The target was a tail assembly chaperone from Haematobacter, possibly a single domain of it. The site comprised helical residues, including Leu41, Arg44, Glu48, Leu117, Asn121 and Phe128, and loops at Trp35–Ser37 and Glu131–Asn136.

Target sequence: MDLRGIKRDTSIAQEGQWVKAVPNFEDAEFLVRGWASPKVLAYRSRLERLAPRKDRNADGSIKEAARMRIVAEVLAGVVLLDWRNIGDGGEPLEYSQELAAKIFADPDFVMFTDAVLWASNQVDAQSFMSEQDEGNS

The binder was a nanobody, numbered sequentially rather than by an antibody scheme.

Starting design: QVQLVESGGGLVQAGDSLRLSCAASGRWSDIELMGWFRQAPGKERERVASISMWLGMTDYADSVKGRFTISRDNAKRTLYLQMNTLKPEDTAVYYCAANVNAVTYYWGQGTQVTVSS

Predicted starting complex, target first:
Amino acid sequence: MDLRGIKRDTSIAQEGQWVKAVPNFEDAEFLVRGWASPKVLAYRSRLERLAPRKDRNADGSIKEAARMRIVAEVLAGVVLLDWRNIGDGGEPLEYSQELAAKIFADPDFVMFTDAVLWASNQVDAQSFMSEQDEGNS
Amino acid sequence: QVQLVESGGGLVQAGDSLRLSCAASGRWSDIELMGWFRQAPGKERERVASISMWLGMTDYADSVKGRFTISRDNAKRTLYLQMNTLKPEDTAVYYCAANVNAVTYYWGQGTQVTVSS
């Protein structure tokens, strides 16, 4: 069948990178976007802009507890896209955004949150070399 | 707009330490990532170290892990690279770089580091 006009669904996975050898999760792989990537920055900025007054200090900055909730929401919503070789008690866990969100919100799983942040930072660090700006220098 | 000026380079002996500074002017709070890069003659520019300004997380090239430390002072709008146990292969022009708003990259003019054996 000729799928005329069918555009490739580049899917969100092509914008992320698989990261391996994550500390404390050496057998796992995480598909993540960088924390400083354009899509993640846009999502972060929206959540920070929409934060209610009760989550803000007198100077307008976001309270620490609210910052941690924003981190969890950003990780679940736009940073973590997939995983491999994650299990619970010997049972493999299939990735879902809903499951990831529950894990990120649970303080008992802070090591998982740290692992995903570490992976996200690796993507930022590696992609830092991929662009040159010919502007102000 | 961000302008970056490196300083602290020079000629040193193998085993010595050296600290590079990168003074930033302009919109410091808009910077998402900062880093140090280097380029030796005849080689491609390579990342040495980076720091996420929001997360505070650092990253290092394998060749400098344990010897180099990136840090920053937000009040002075300055990025640092402490380079310990220098080797001749660390000889390069070192550049400070900043990523602003996830899109725009700014680069300093570079500072020469030469390590003699």
């Amino acid at each position: 069948m000729d799928l005329r006009g069918i555009k490739r669904d580049t899917s969100i996975a092509q914008e992320g990178q698989w990261v391996k050898a994550v500390p404390n999760f050496e057998d796992a792989e995480f598909l993540v976007r960088g924390w400083a990537s354009p899509k993640v920055l846009a999502y972060r900025s929206r959540l920070e802009r929409l934060a209610p007054r009760k989550d803000r200090n007198a100077d307008g900055s976001i309270k620490e507890a609210a910052r941690m909730r924003i981190v969890a929401e950003v990780l679940a919503g736009v940073v973590l896209l997939d995983w491999r070789n994650i299990g619970d008690g010997g049972e493999p866990l299939e990735y879902s955004q809903e499951l990831a969100a529950k894990i990120f919100a649970d303080p008992d799983f802070v090591m998982f949150t740290d692992a995903v942040l570490w992976a996200s930072n690796q993507v930022d660090a590696q992609s830092f070399m991929s662009e040159q700006d010919e502007g102000n220098s | 707009q961000v302008q970056l000026v490196e300083s602290g380079g020079g000629l040193v002996q193998a085993g010595d330490s050296l600290r590079l500074s990168c003074a930033a002017s302009g919109r410091w709070s808009d910077i998402e990532l900062m880093g140090w890069f280097r380029q030796a003659p005849g080689k491609e520019r390579e990342r040495v170290a980076s720091i996420s300004m929001w997360l505070g997380m650092t990253d290092y090239a394998d060749s400098v892990k344990g010897r180099f430390t990136i840090s920053r002072d937000n009040a002075k709008r300055t990025l640092y690279l402490q380079m310990n146990t220098l080797k001749p292969e660390d000889t390069a022009v070192y550049y400070c770089a900043a990523n602003v708003n996830a899109v725009t990259y700014y680069w300093g003019q570079g500072t020469q580091v030469t390590v003699s054996s």

All structures and binding effects described here were predicted by computation, not measured. Each mutant carried edits to the binder and was compared with the baseline, the best design up to that point.

## Mutant 1: positions 35 and 55

Gly35Arg + Leu55Asp gave a far poorer predicted binder, with no reliable pose. Gly35 in CDR1 had grazed target Phe128, and Leu55 in CDR2 had packed against target Trp35 and Leu117. Either edit could have been responsible, since both brought charge next to nonpolar side chains.

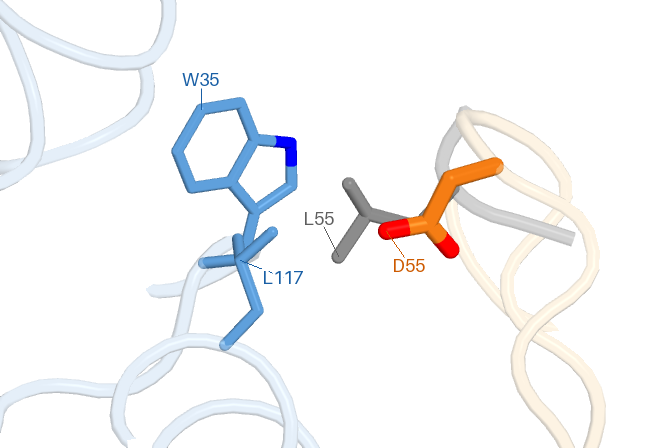
Leu55Asp overlaid on the baseline pose near target Trp35 and Leu117, with the old side chain gray, the new one orange and target residues blue. Only one of the repeated predictions is pictured each time, with dashes for its possible hydrogen bonds; the text goes by what most predictions agree on, which may be fewer bonds.

## Mutant 2: positions 33 and 54

With Leu33Lys + Trp54Tyr, computed binding fell sharply, and no pose could be trusted. Leu33 in CDR1 had rested on target Ala36, Asp124 and Phe128. Trp54 in CDR2 had packed against target Trp35, Arg44, Arg67 and Val71 and hydrogen-bonded to Glu48. Burying a lysine may have been costly, but the edits were not separated.

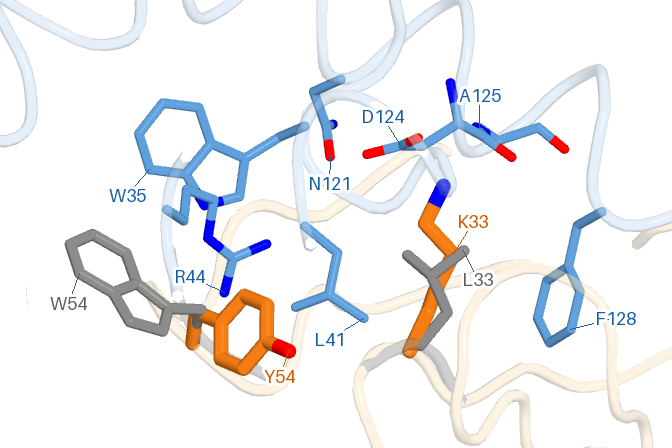
Leu33Lys + Trp54Tyr overlaid on the baseline pose near target Trp35, Arg44, Asp124 and Phe128.

## Mutant 3: position 57

Met57Leu raised predicted affinity and became the baseline. Methionine at this CDR2 position had touched target Leu117, Trp118 and Asn121, and leucine kept all but Trp118. A shorter, less flexible hydrophobic side chain may have fitted this helix surface better.

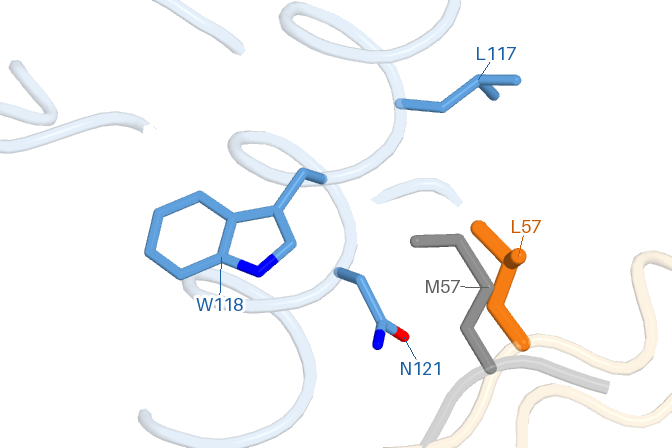
Met57Leu beside target Leu117, Trp118 and Asn121.

## Mutant 4: position 33

Leu33Ile was inferior by the score. Isoleucine retained target Asp124 and Phe128 and added Ala36. Elsewhere, binder Asn99 gained Phe128, while binder Ala102 lost target Leu41. Branching nearer the backbone may have disturbed the packing, though the contacts gave no clear cause.

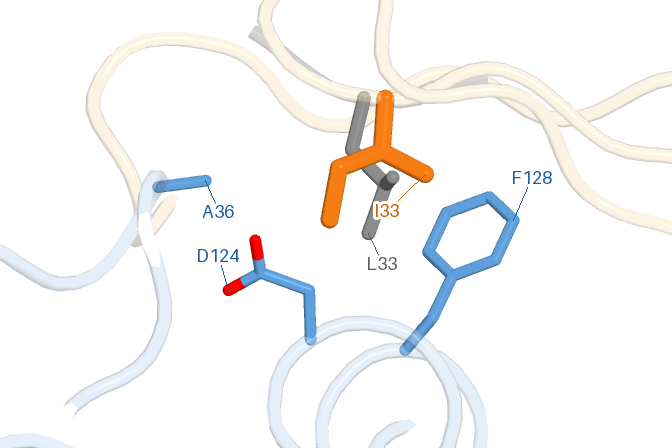
Leu33Ile with target Ala36, Asp124 and Phe128.

## Mutant 5: position 52

Ser52Asn was a better predicted binder and was carried forward. Serine in CDR2 had lightly touched target Trp35 and Asn121, and asparagine also brushed Ala36 and Asp124. The longer polar side chain perhaps filled this partly polar space more completely.

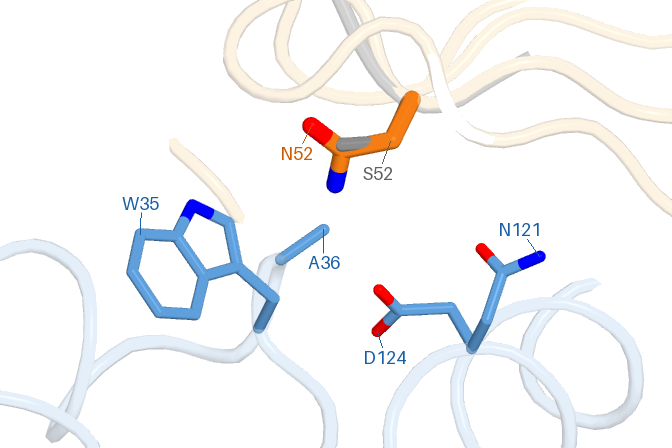
Ser52Asn among target Trp35, Ala36, Asn121 and Asp124.

## Mutant 6: position 52

Predicted affinity was much lower with Asn52Gly. Glycine made no lasting contact, and the pose shifted. Binder Glu32, Arg45 and Trp54 lost their packing on target Ala36, Gln132 and Ile70, respectively. Despite its light contacts, asparagine may have steadied CDR2 in a way that flexible glycine could not.

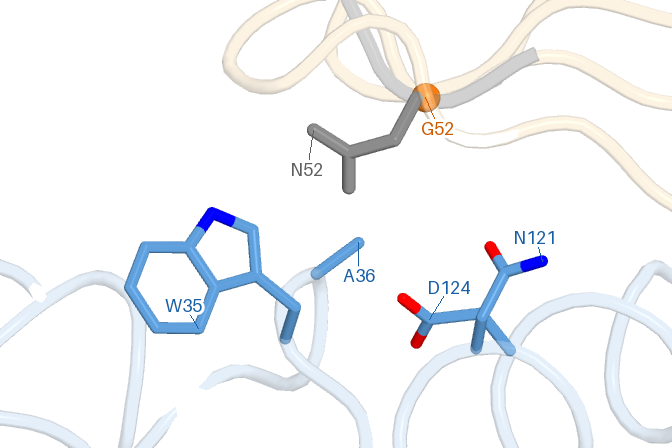
Asn52Gly near target Trp35, Ala36, Asn121 and Asp124.

## Mutant 7: positions 54 and 105

Trp54Tyr + Tyr105Thr was superior by the score, and both edits entered the baseline. Tyr54 kept packing on target Trp35, Arg44, Glu48 and Arg67 and preserved the Glu48 hydrogen bond, but gave up Ile70, Val71 and a backbone hydrogen bond to Arg67. In CDR3, Tyr105 had lain against target Phe128 and Glu131, whereas Thr105 formed a backbone-to-backbone hydrogen bond with Gly135. Binder Leu33 also regained target Ala36.

Neither edit could be credited alone. That Tyr54 was tolerated here did suggest Leu33Lys as the problem in mutant 2.

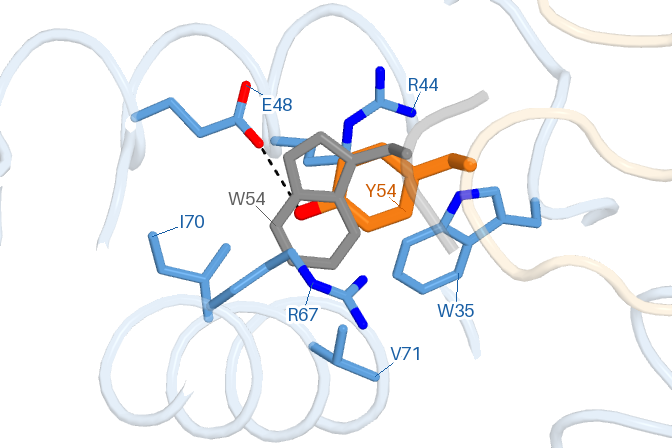
Trp54Tyr with target Trp35, Arg44, Glu48, Arg67, Ile70 and Val71.

## Mutant 8: positions 102 and 103

Computed binding went down with Ala102Trp + Val103Gln, both in CDR3. Ala102 had sat against target Ser37, Pro38 and Leu41. Tryptophan lost Leu41 but spread onto Ala13, Gly34, Ala36, Val123, Asp124 and Ser127, hydrogen-bonding to Asp124. Gln103 lost valine's faint contacts with target Pro38, Glu131 and Gln132. Whichever edit was responsible, wider contact did not improve the prediction.

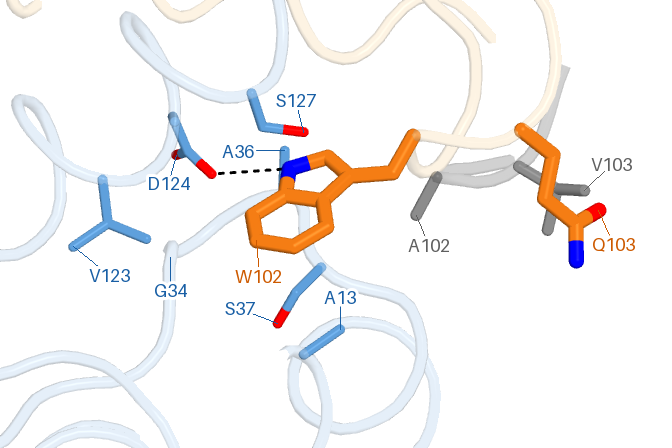
Ala102Trp + Val103Gln near target Ala13, Ala36, Ser37, Asp124 and Ser127.

## Mutant 9: position 57

Leu57Tyr was a poorer predicted binder. Tyrosine kept target Leu117 and Asn121 and reached Trp118, as methionine had. Both ranked below leucine, suggesting that a compact fit mattered more than the extra reach.

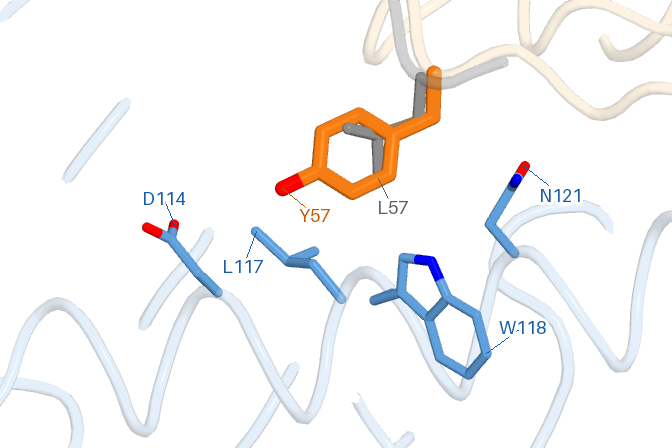
Leu57Tyr beside target Asp114, Leu117, Trp118 and Asn121.

## Mutant 10: position 102

Ala102Met lowered predicted affinity. Methionine exchanged alanine's contacts with target Ser37, Pro38 and Leu41 for Ala36 and Ser127. Like tryptophan, it lost Leu41, which suggested that only a small side chain could nestle against the start of this helix.

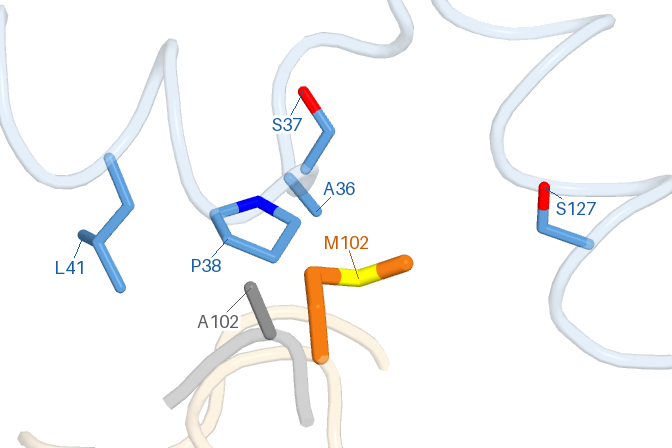
Ala102Met with target Ala36, Ser37, Pro38, Leu41 and Ser127.

## Mutant 11: position 32

Glu32Pro was far inferior by the score. Proline in CDR1 kept target Leu41 and added Ala36, but could not replace the salt bridge to Arg44. Binder Arg47 gained target Phe128, while binder Phe37 lost Met129 and binder Ala102 lost Ser37 and Leu41. The missing charge pair probably contributed, as might proline's constraint on the loop.

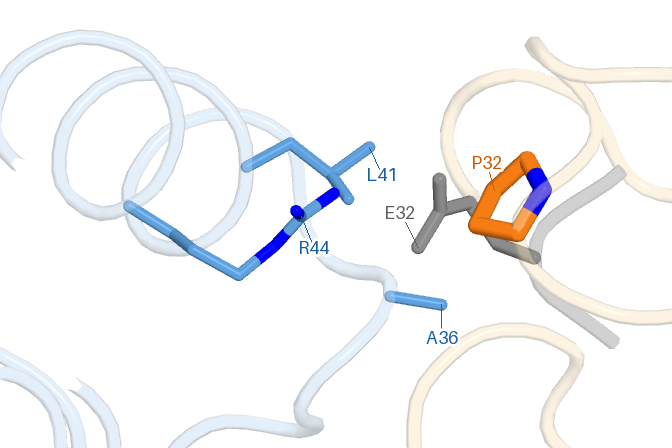
Glu32Pro near target Ala36, Leu41 and Arg44.

## Mutant 12: position 52

The reversion Asn52Ser sent computed binding down steeply. Serine still grazed target Trp35 and Asn121 but no longer Ala36 or Asp124, and binder Ala102 lost target Leu41. This agreed with the earlier preference for asparagine, although such light contacts did not explain the size of the drop.

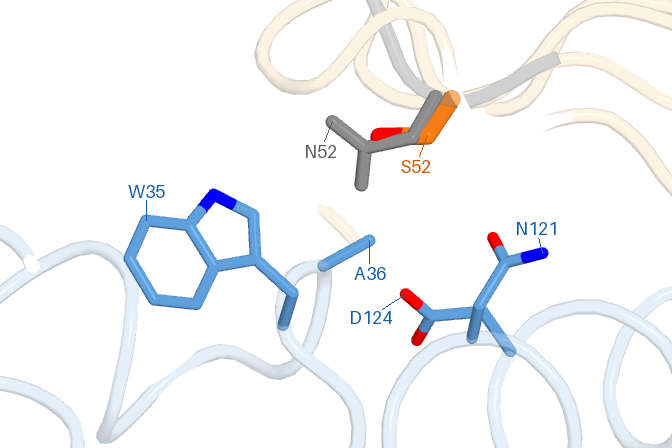
Asn52Ser among target Trp35, Ala36, Asn121 and Asp124.

## Mutant 13: position 58

Thr58Met left predicted affinity essentially unchanged and was not retained. Both residues hydrogen-bonded to target Asn121 through the CDR2 backbone, which probably made the side chain unimportant.

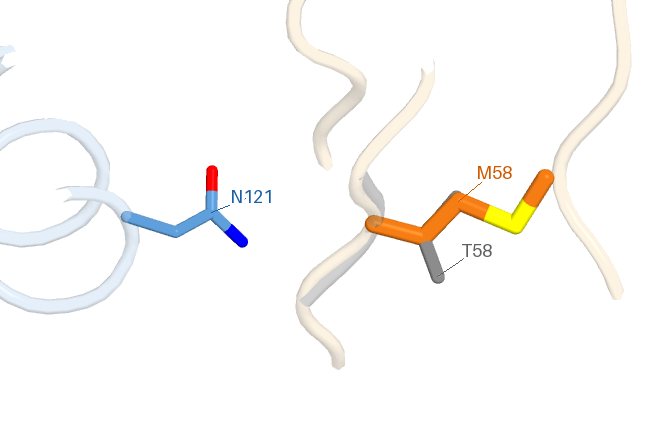
Thr58Met beside target Asn121.

## Mutant 14: position 103

Val103Ile was comparable by the score, so valine stayed. It had only skimmed target Pro38, Glu131 and Gln132, and isoleucine made no persistent contact, consistent with a peripheral position.

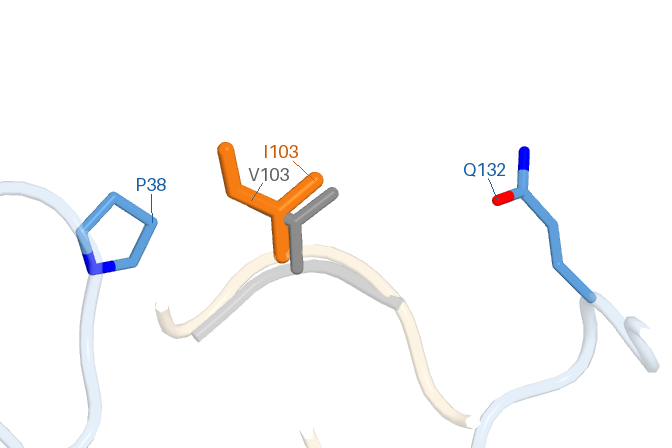
Val103Ile near target Pro38 and Gln132.

## Mutant 15: positions 54 and 104

Tyr54Phe + Thr104Phe gave a poorer predicted binder. Phe54 still packed on target Trp35, Arg44 and Arg67 and gained a backbone hydrogen bond to Arg67, but without the hydroxyl it lost Glu48. In CDR3, Phe104 lost threonine's slight contacts with target Asp133 and Gly135. The missing Glu48 hydrogen bond was a plausible cause, though the edits were not tested apart.

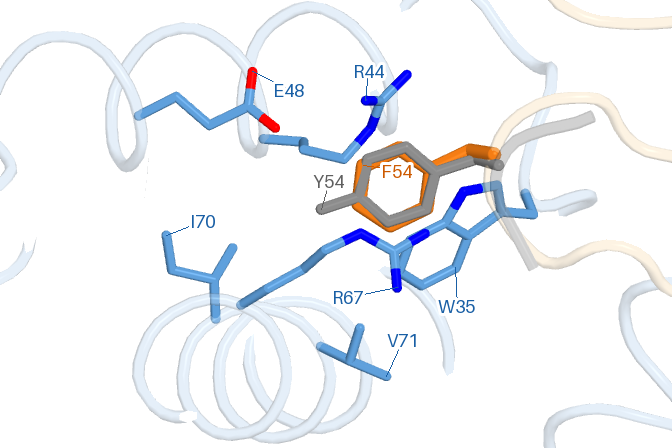
Tyr54Phe with target Trp35, Arg44, Glu48 and Arg67.

## Final design and target preferences

The best design was mutant 7, which carried Ser52Asn + Trp54Tyr + Met57Leu + Tyr105Thr. It was a far better predicted binder than the start, and its interface was modelled with confidence.

Final design: QVQLVESGGGLVQAGDSLRLSCAASGRWSDIELMGWFRQAPGKERERVASINMYLGLTDYADSVKGRFTISRDNAKRTLYLQMNTLKPEDTAVYYCAANVNAVTTYWGQGTQVTVSS

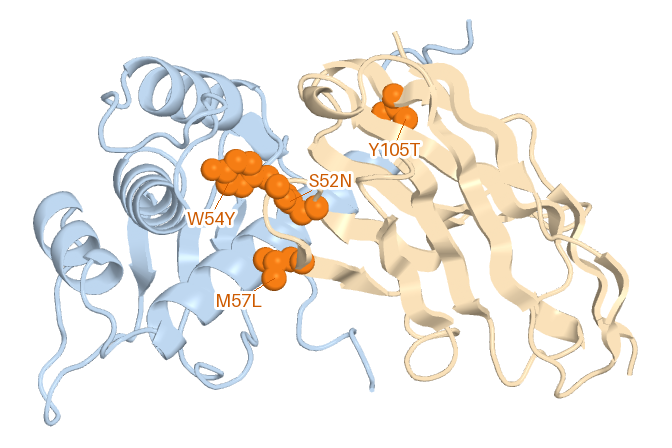
The final complex, with the target pale blue, the binder pale orange and side chains that differ from the start as orange spheres.

The predictions favored nonpolar packing bordered by specific polar contacts. In CDR2, this meant asparagine at 52, an aromatic able to hydrogen-bond to target Glu48 at 54, and leucines at 55 and 57 against target Leu117. The backbone at 58 and the unvaried Asp59 bonded to target Asn121 and Gln122. In CDR1, glutamate at 32 paired with target Arg44, and leucine at 33 joined binder Phe37, Ser50, Ala97 and Asn99 around target Phe128. In CDR3, a small residue at 102 suited target Ser37, Pro38 and Leu41, while binder residues 105–107 met target Glu134 and Gly135.

Positions 58 and 103 tolerated the single edits tried. The predictions disfavored proline at 32, isoleucine at 33, smaller residues at 52, and longer or bulkier ones at 57 and 102. On the weaker evidence of paired edits, they also argued against charge at 33, 35 or 55 and against removing the hydrogen-bond donor at 54.